Researcher: The binder covers a sheet of strands and its neighbouring loops, rich in lysine and arginine, on a DUF5655 domain-containing protein from Sphingobacteriaceae.

The target is: MSWVCPKCERELPKPGQRHYCARVSLDSLFAGRPPELILVFDKILAEVADWDDVLIGTTPNCIVFTRRLTFLVIRPMKKELDIKFYSTVAHPEKPVIKSTAWGKKFENHIRISTLDDIRPGLFAYIRESYGML

The starting minibinder, 76 residues long, is: MTPRQRRIAARILRVAREVAEKEGDRELAELPDEFVDYIFRIFSDEELIEANELGDEEFEEWVKSYIAEWKWLRRQ

A model of the two together, with the target as the first chain:
């Protein structure tokens, strides 16, 4: 059962769950950055937000997607989005640019900047991360 | 890690420790190396070099802007 924080309006898995409690708008995350980045984010959001049990929140620098645990972090950078997702095995292959051991799992990064960079393989990586539980 | 990466990491670490002391931030004081690693996982080499060109005040503010999210993301 989820809970909406009365201060920041973020939806969280448990009542009173500790979190970064600040109202951060998507507009502020993308301000001053190439205008295509929010379009890329919106396309990713459109696919992922409809998956079961997905909760979405923000920090001052990124958008965090949670299904019980965080499975996707999207961070607007100067010229591109940084897409972080997790796995049980390393992904040394392109388009993954970093795959780093983190406890019993791997933390993986892909950088994309245009709508054309969104390929079916991206959603397969995100779905892998979403399914880790 | 290259010598330049080591120098940038040292600068971030120094700021993290100073901020932790000034603000009484126990978690940051106990785990400053994990915070530095977090920054290096986010940013490319070129982005780190650019951040390192900031003056000391701007650099401190840049480092500080990632502390709260690091704490949140590490606890899940």
């Amino acid at each position: 059962m989820s809970w909406v924080c009365p201060k920041c309006e973020r939806e969280l898995p448990k009542p009173g769950q500790r979190h970064y409690c600040a109202r951060v708008s998507l507009d502020s995350l993308f301000a001053g950055r190439p205008p295509e980045l929010i379009l890329v984010f919106d396309k990713i959001l459109a696919e992922v937000a409809d998956w079961d049990d997905v909760l979405i929140g923000t920090t001052p620098n990124c958008i965090v997607f949670t299904r019980r645990l965080t499975f996707l972090v999207i961070r607007p950078m100067k010229k591109e989005l940084d897409i972080k997702f997790y796995s049980t095995v390393a992904h040394p292959e392109k388009p993954v640019i970093k795959s780093t051991a983190w406890g019993k799992k791997f933390e993986n990064h892909i950088r994309i900047s245009t709508l054309d960079d969104i390929r079916p393989g991206l959603f397969a990586y995100i779905r892998e991360s979403y399914g880790m539980l | 890690m290259t010598p330049r990466q080591r120098r940038i990491a040292a600068r971030i670490l120094r700021v993290a420790r100073e901020v932790a002391e000034k603000e009484g931030d126990r978690e940051l004081a106990e785990l400053p190396d994990e915070f530095v690693d977090y920054i290096f996982r986010i940013f490319s080499d070129e982005e780190l070099i650019e951040a390192n060109e900031l003056g000391d005040e701007e650099f401190e503010e840049w480092v500080k802007s990632y502390i709260a999210e690091w704490k949140w993301l590490r606890r899940q």

Modeller: Every structure and binding outcome here is computed rather than measured. Each design mutates the best binder so far, the template, and is compared with it.

Researcher: The binder's Ile42, in helix 3, rests against target Arg75 and makes a backbone hydrogen bond with target Arg111. Is Ile42Lys bad news for predicted binding?

Modeller: Yes, very bad news. No reliable bound arrangement emerges. The added positive charge is probably repelled by those arginines.

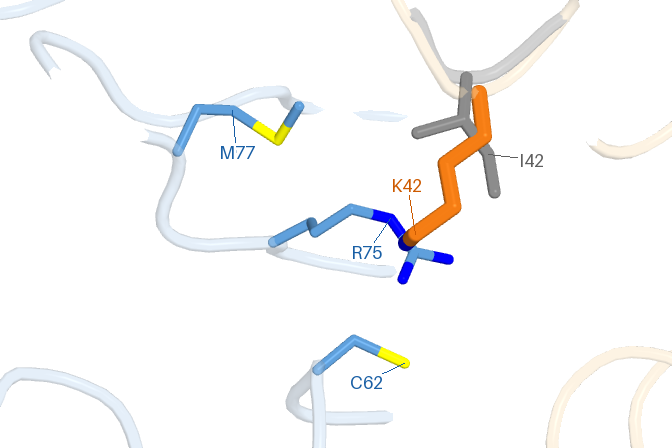
Ile42Lys overlaid on the template's pose near target Cys62, Arg75 and Met77, with the old side chain gray, the new orange and target residues blue. Only one of the repeated predictions is pictured each time, with dashes for its possible hydrogen bonds; the text counts only contacts that most of the models share.

Researcher: Trp72, in helix 5, lies against target His19, Thr59 and Val64. Does Trp72Tyr tighten or loosen the modelled complex?

Modeller: It tightens it, and this becomes the template. Tyrosine touches target Arg18, His19 and Val64. A less bulky side chain may fit this patch more easily.

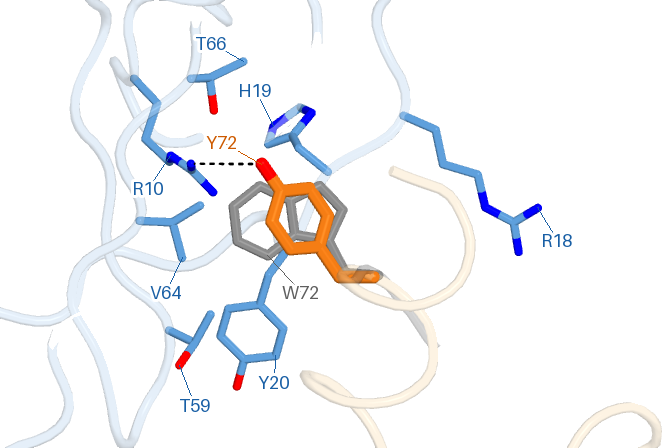
Trp72Tyr amid target Arg18, His19, Thr59 and Val64.

Researcher: Glu47 forms a salt bridge with target Arg111, near target Glu80, while Tyr66 and Ala68 touch target Asn61 and Tyr20, respectively. Would Glu47Asn, Tyr66Asn and Ala68His together help or hurt?

Modeller: Hurt, badly, in the prediction, which cannot place the binder with confidence. Losing an acid beside a basic surface may contribute, but the three effects cannot be separated.

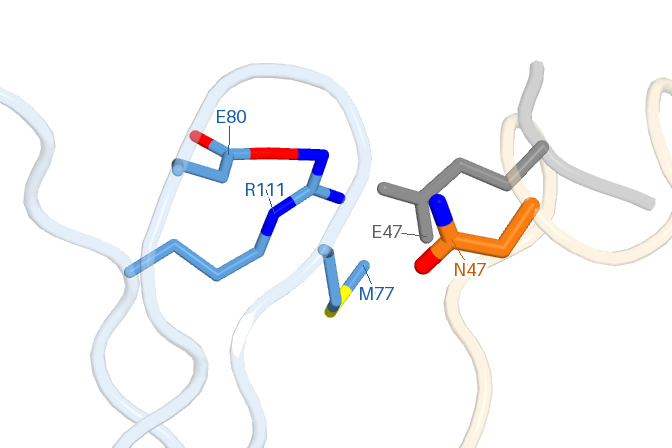
Glu47Asn beside target Met77, Glu80 and Arg111.

Researcher: Glu50 only grazes target Lys78, and Tyr66 leans on target Asn61. Is Glu50Arg with Tyr66Glu bad news?

Modeller: Yes, predicted binding is far weaker. Glu66 pairs with target Arg75, but that arginine loses its contacts with the binder's Tyr38 and Ile42. Arg50 also brings a like charge near target Lys78. Either disturbance could outweigh the new salt bridge.

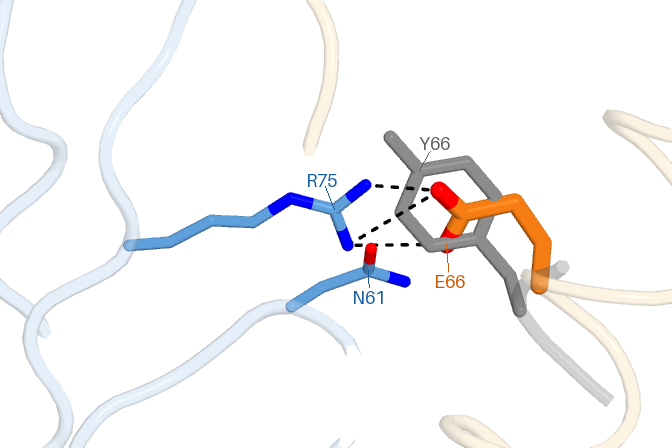
Tyr66Glu with target Asn61 and Arg75.

Researcher: Arg41 pairs with target Glu107, touches target Thr100 and makes backbone hydrogen bonds with target Lys98 and His109. Glu69 hydrogen-bonds to target Thr59 and Asn61 and pairs with target Arg75. Do Arg41Asn and Glu69Thr tighten or loosen the modelled complex?

Modeller: They loosen it greatly, leaving its geometry uncertain. Removing the charges behind two salt bridges is a plausible cause.

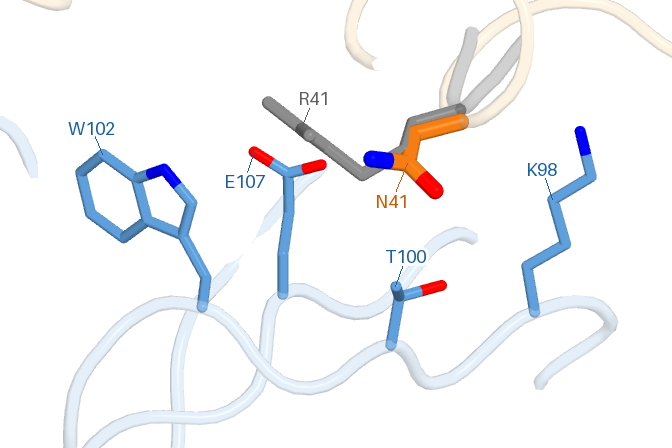
Arg41Asn overlaid on the template's pose near target Lys98, Thr100, Trp102 and Glu107.

Researcher: Arg41 holds those same partners, Ser65 has a backbone hydrogen bond with target Asn61, and the binder's own Arg75 sits against target Arg18. Would Arg41Gly, Ser65His and Arg75Trp help or hurt the predicted interaction?

Modeller: Hurt, severely, with no dependable placement. Glycine gives up the salt bridge and may destabilize helix 3, though the other mutations could share the blame.

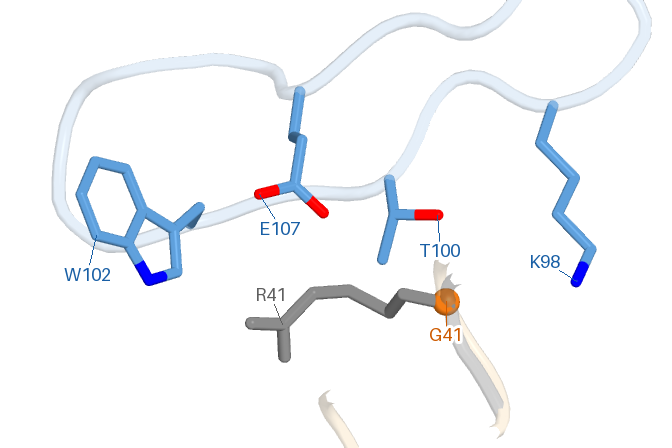
Arg41Gly overlaid on the template's pose near target Lys98, Thr100, Trp102 and Glu107.

Researcher: Ile42 contacts target Arg75 and Arg111, while Glu69 reaches target Thr59, Asn61 and Arg75. Is Ile42Asn with Glu69Asp bad news for predicted binding?

Modeller: No, it's very good news, and both enter the template. Asn42 makes backbone hydrogen bonds with target Arg75 and Arg111, hydrogen-bonds to target Lys84 and touches target His109. Asp69 loses the salt bridge but keeps the hydrogen bonds and adds one to the backbone of target Asn61.

Nearby, the binder's Phe43 shifts onto target Arg75, which now pairs with the binder's Glu47. Short polar side chains seem to match these sites well, although neither mutation can be credited alone.

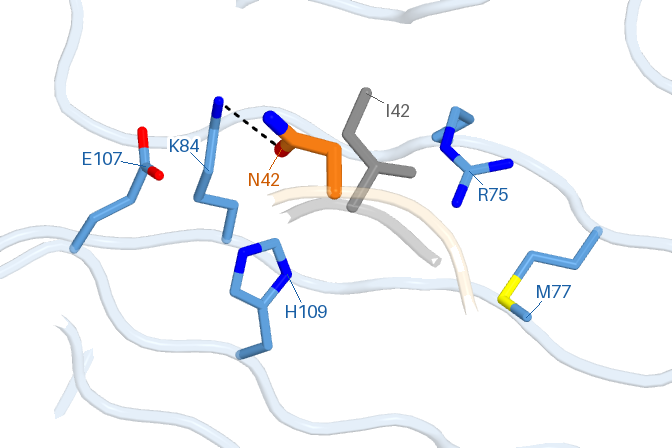
Ile42Asn among target Arg75, Lys84 and His109.

Researcher: Asp69 now bonds to target Thr59 and to both the side chain and backbone of target Asn61. Does Asp69Ser tighten or loosen the modelled complex?

Modeller: It loosens it. Serine still bonds to both residues but misses the backbone, and the binder's Ser65 loses a hydrogen bond to target Asn61. One hydroxyl probably cannot sustain the network that a carboxylate does.

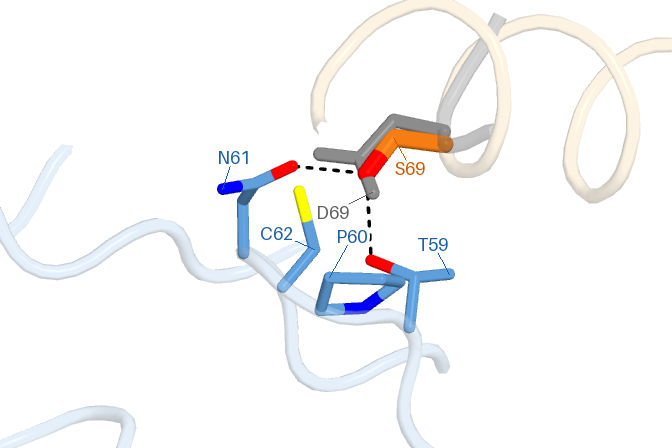
Asp69Ser beside target Thr59, Pro60, Asn61 and Cys62.

Researcher: Ser65 bonds to target Asn61 through both backbone and side chain. Would Ser65Asp help or hurt?

Modeller: Hurt, by a large predicted margin. Only the backbone bond survives. Farther off, Glu47 switches from target Arg75 to Arg111, and Glu50 loses its salt bridge with target Lys78. Another acid one turn from the binder's Asp69 may unsettle the fit.

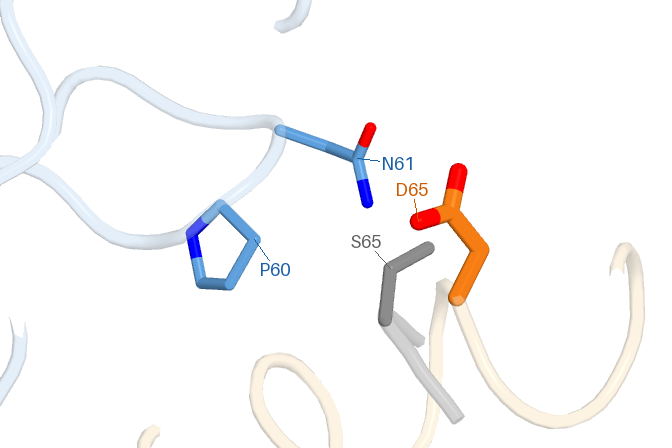
Ser65Asp next to target Pro60 and Asn61.

Researcher: Arg41 engages target Lys98 and Glu107, and Asp69 holds target Thr59 and Asn61. Is Arg41Leu with Asp69Asn bad news for predicted binding?

Modeller: Yes, it is far worse, and the binder finds no convincing position. Leucine cannot form a salt bridge, and asparagine swaps a hydrogen-bond acceptor for a donor, so both sites may suffer.

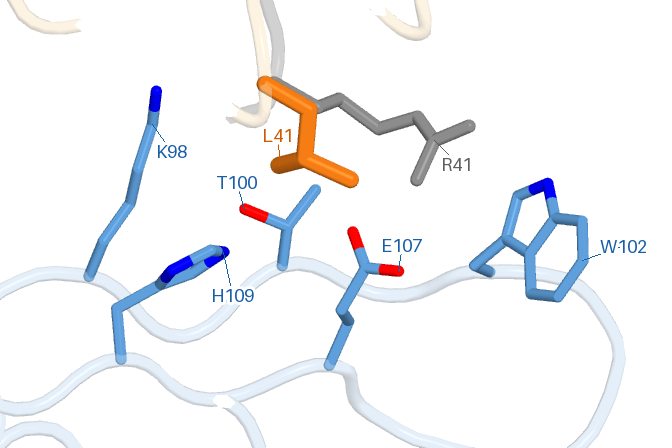
Arg41Leu overlaid on the template's pose near target Lys98, Glu107 and His109.

Researcher: Ala68 sits against target Tyr20 and Pro60. Does Ala68Leu tighten or loosen the complex?

Modeller: Neither; modelled binding is about the same, so the template stays. Leucine touches the same two residues, suggesting that extra hydrophobic bulk has little to gain here.

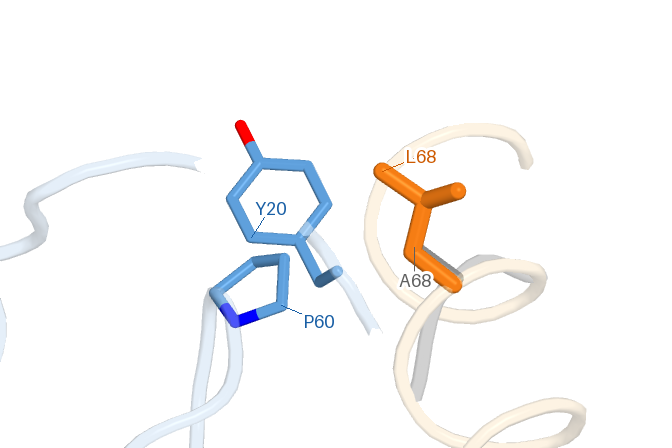
Ala68Leu with target Tyr20 and Pro60.

Researcher: Tyr38 just brushes target Lys84, and Arg41 bonds with target Lys98 and Glu107. Would Tyr38Phe with Arg41Lys help or hurt the predicted interaction?

Modeller: Hurt. Phe38 makes no lasting contact, and Lys41 keeps the backbone bond to target Lys98 but not the salt bridge. Ser65 also drops a bond to target Asn61. Arginine's reach and forked tip may matter beyond its charge, though this pair doesn't isolate that.

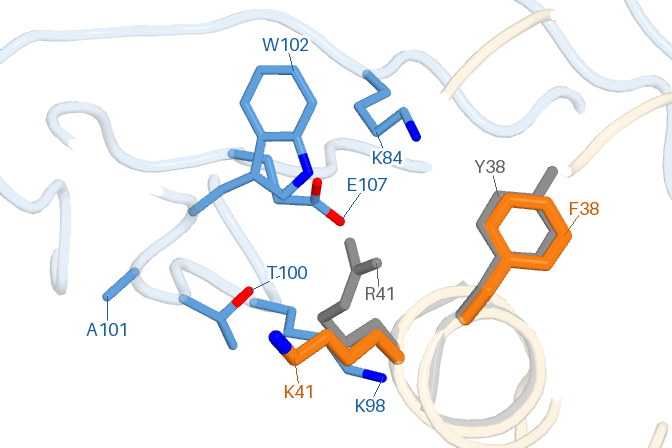
Arg41Lys and Tyr38Phe near target Lys84, Lys98 and Glu107.

Researcher: Glu50 pairs with target Lys78, Ser65 bonds to target Asn61, and Asp69 to target Thr59 and Asn61. Are Glu50Tyr, Ser65Lys and Asp69Gln bad news?

Modeller: Yes, expected binding falls sharply, and no trustworthy complex forms. Two acids vanish and a lysine arrives, which probably suits this basic surface poorly. Longer side chains may also crowd the loop at target Asn61.

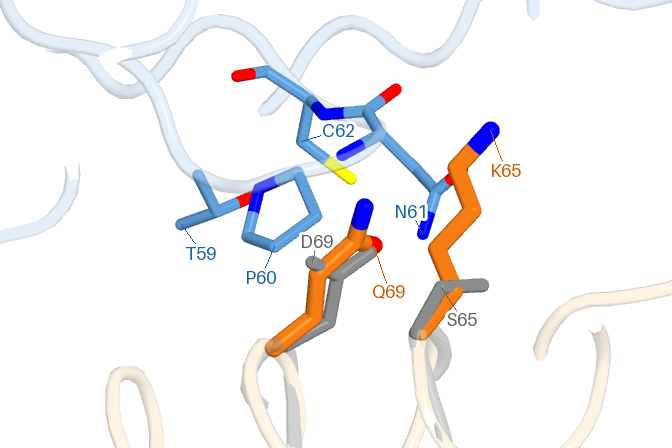
Asp69Gln and Ser65Lys overlaid on the template's pose near target Thr59, Pro60 and Asn61.

Researcher: In this template, Tyr72 hydrogen-bonds to target Arg10 and lies against it and target Tyr20, Thr59 and Val64. Does Tyr72Ser tighten or loosen the modelled complex?

Modeller: Neither appreciably, and tyrosine stays. Serine only skims target Arg10 and Thr59. Elsewhere, Arg41 gains contact with target Trp102 and Ser65 loses a bond to target Asn61. The ring's many contacts apparently contribute less than they suggest.

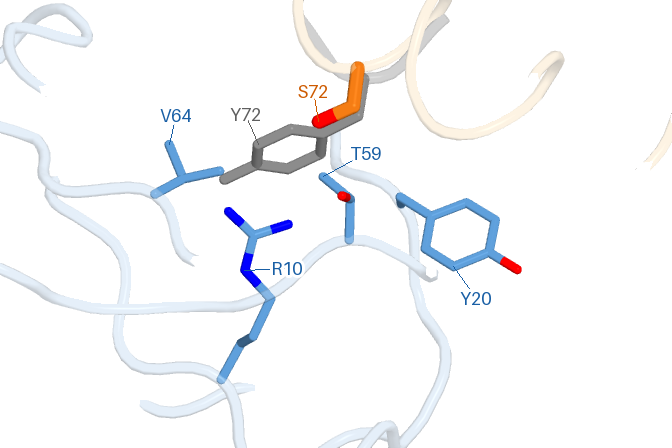
Tyr72Ser amid target Arg10, Tyr20, Thr59 and Val64.

Researcher: Val36 has no regular target partner, Tyr66 touches and hydrogen-bonds to target Asn61, and Tyr72 covers the patch just described. Would Val36Ala, Tyr66Glu and Tyr72Phe help or hurt?

Modeller: Neither, really, in the prediction, so the template stands. Ala36 remains unengaged, Glu66 bonds to target Asn61 and pairs with target Arg75, and Phe72 retains target Thr59 and Val64. The binder's Asn42 and Glu47 lose their bonds to that arginine, so gains and losses may cancel. Glutamate at 66 is evidently tolerable in this setting.

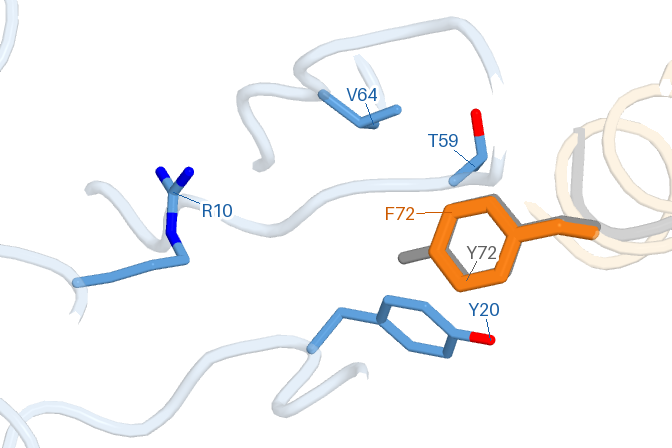
Tyr72Phe beside target Arg10, Tyr20, Thr59 and Val64.

Researcher: Glu47 pairs with target Arg75 and touches target Met77, while Tyr66 bonds to target Asn61. Is Glu47Asp with Tyr66Phe bad news for predicted binding?

Modeller: No, neither good nor bad, and neither is kept. Asp47 pairs with target Arg111 instead, and Phe66 still leans on target Asn61. Several other contacts rearrange, but the acid seems able to use either arginine, and the hydroxyl looks dispensable.

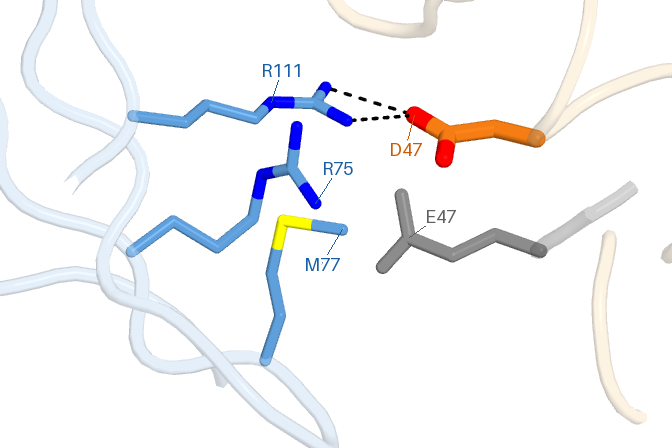
Glu47Asp near target Arg75, Met77 and Arg111.

Researcher: Thr2 makes no persistent target contact, Phe43 rests on target Arg75 from a loop, and Ala68 touches target Tyr20 and Pro60. Do Thr2Ser, Phe43Leu and Ala68Glu tighten or loosen the modelled complex?

Modeller: They tighten it, and all three are kept. Ser2 stays unengaged, Leu43 still meets target Arg75, and Glu68 touches only target Pro60. Asn42 loses contact with target His109. These contacts don't explain the gain, though extra negative charge may suit the basic surface.

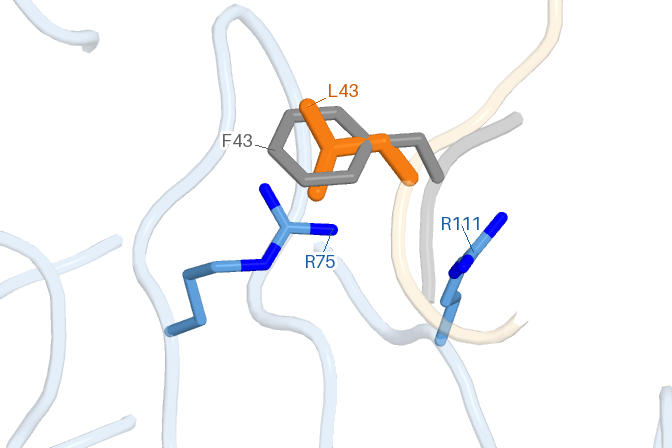
Phe43Leu with target Arg75 and Arg111.

Researcher: Which design is best overall?

Modeller: That one, predicted to bind far better than the start, with a confidently modelled interface. It carries Thr2Ser, Ile42Asn, Phe43Leu, Ala68Glu, Glu69Asp and Trp72Tyr.

Its sequence is: MSPRQRRIAARILRVAREVAEKEGDRELAELPDEFVDYIFRNLSDEELIEANELGDEEFEEWVKSYIEDWKYLRRQ

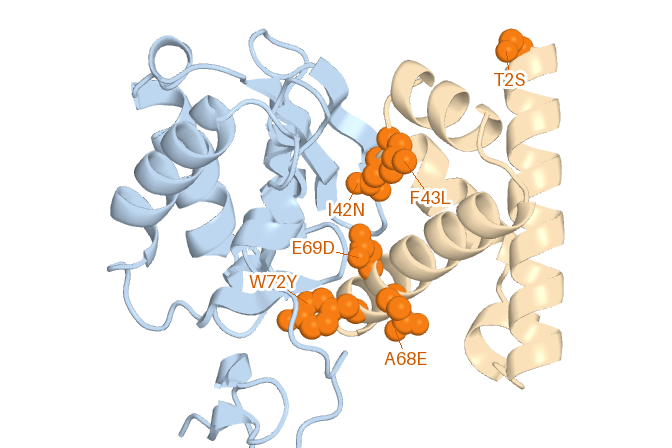
The whole final complex, target pale blue and binder pale orange, with side chains that differ from the start as orange spheres.

Researcher: What does this target want from a binder?

Modeller: The predictions favor two polar anchors. One, around helices 3 and 4, has arginine at 41 to reach target Glu107 and asparagine at 42 to bond with target Arg75, Lys84 and Arg111. A hydrophobic residue at 43 and acids at 47 and 50 support it. The other, on helix 5, has serine at 65 and aspartate at 69 gripping the region of target Thr59 and Asn61. Several of these preferences rest on combined mutations.

Binder positions 66, 68 and 72 are more forgiving, although tyrosine is favored over tryptophan at 72. The predictions argue against lysine at 42, aspartate at 65, and giving up either Arg41 or Asp69.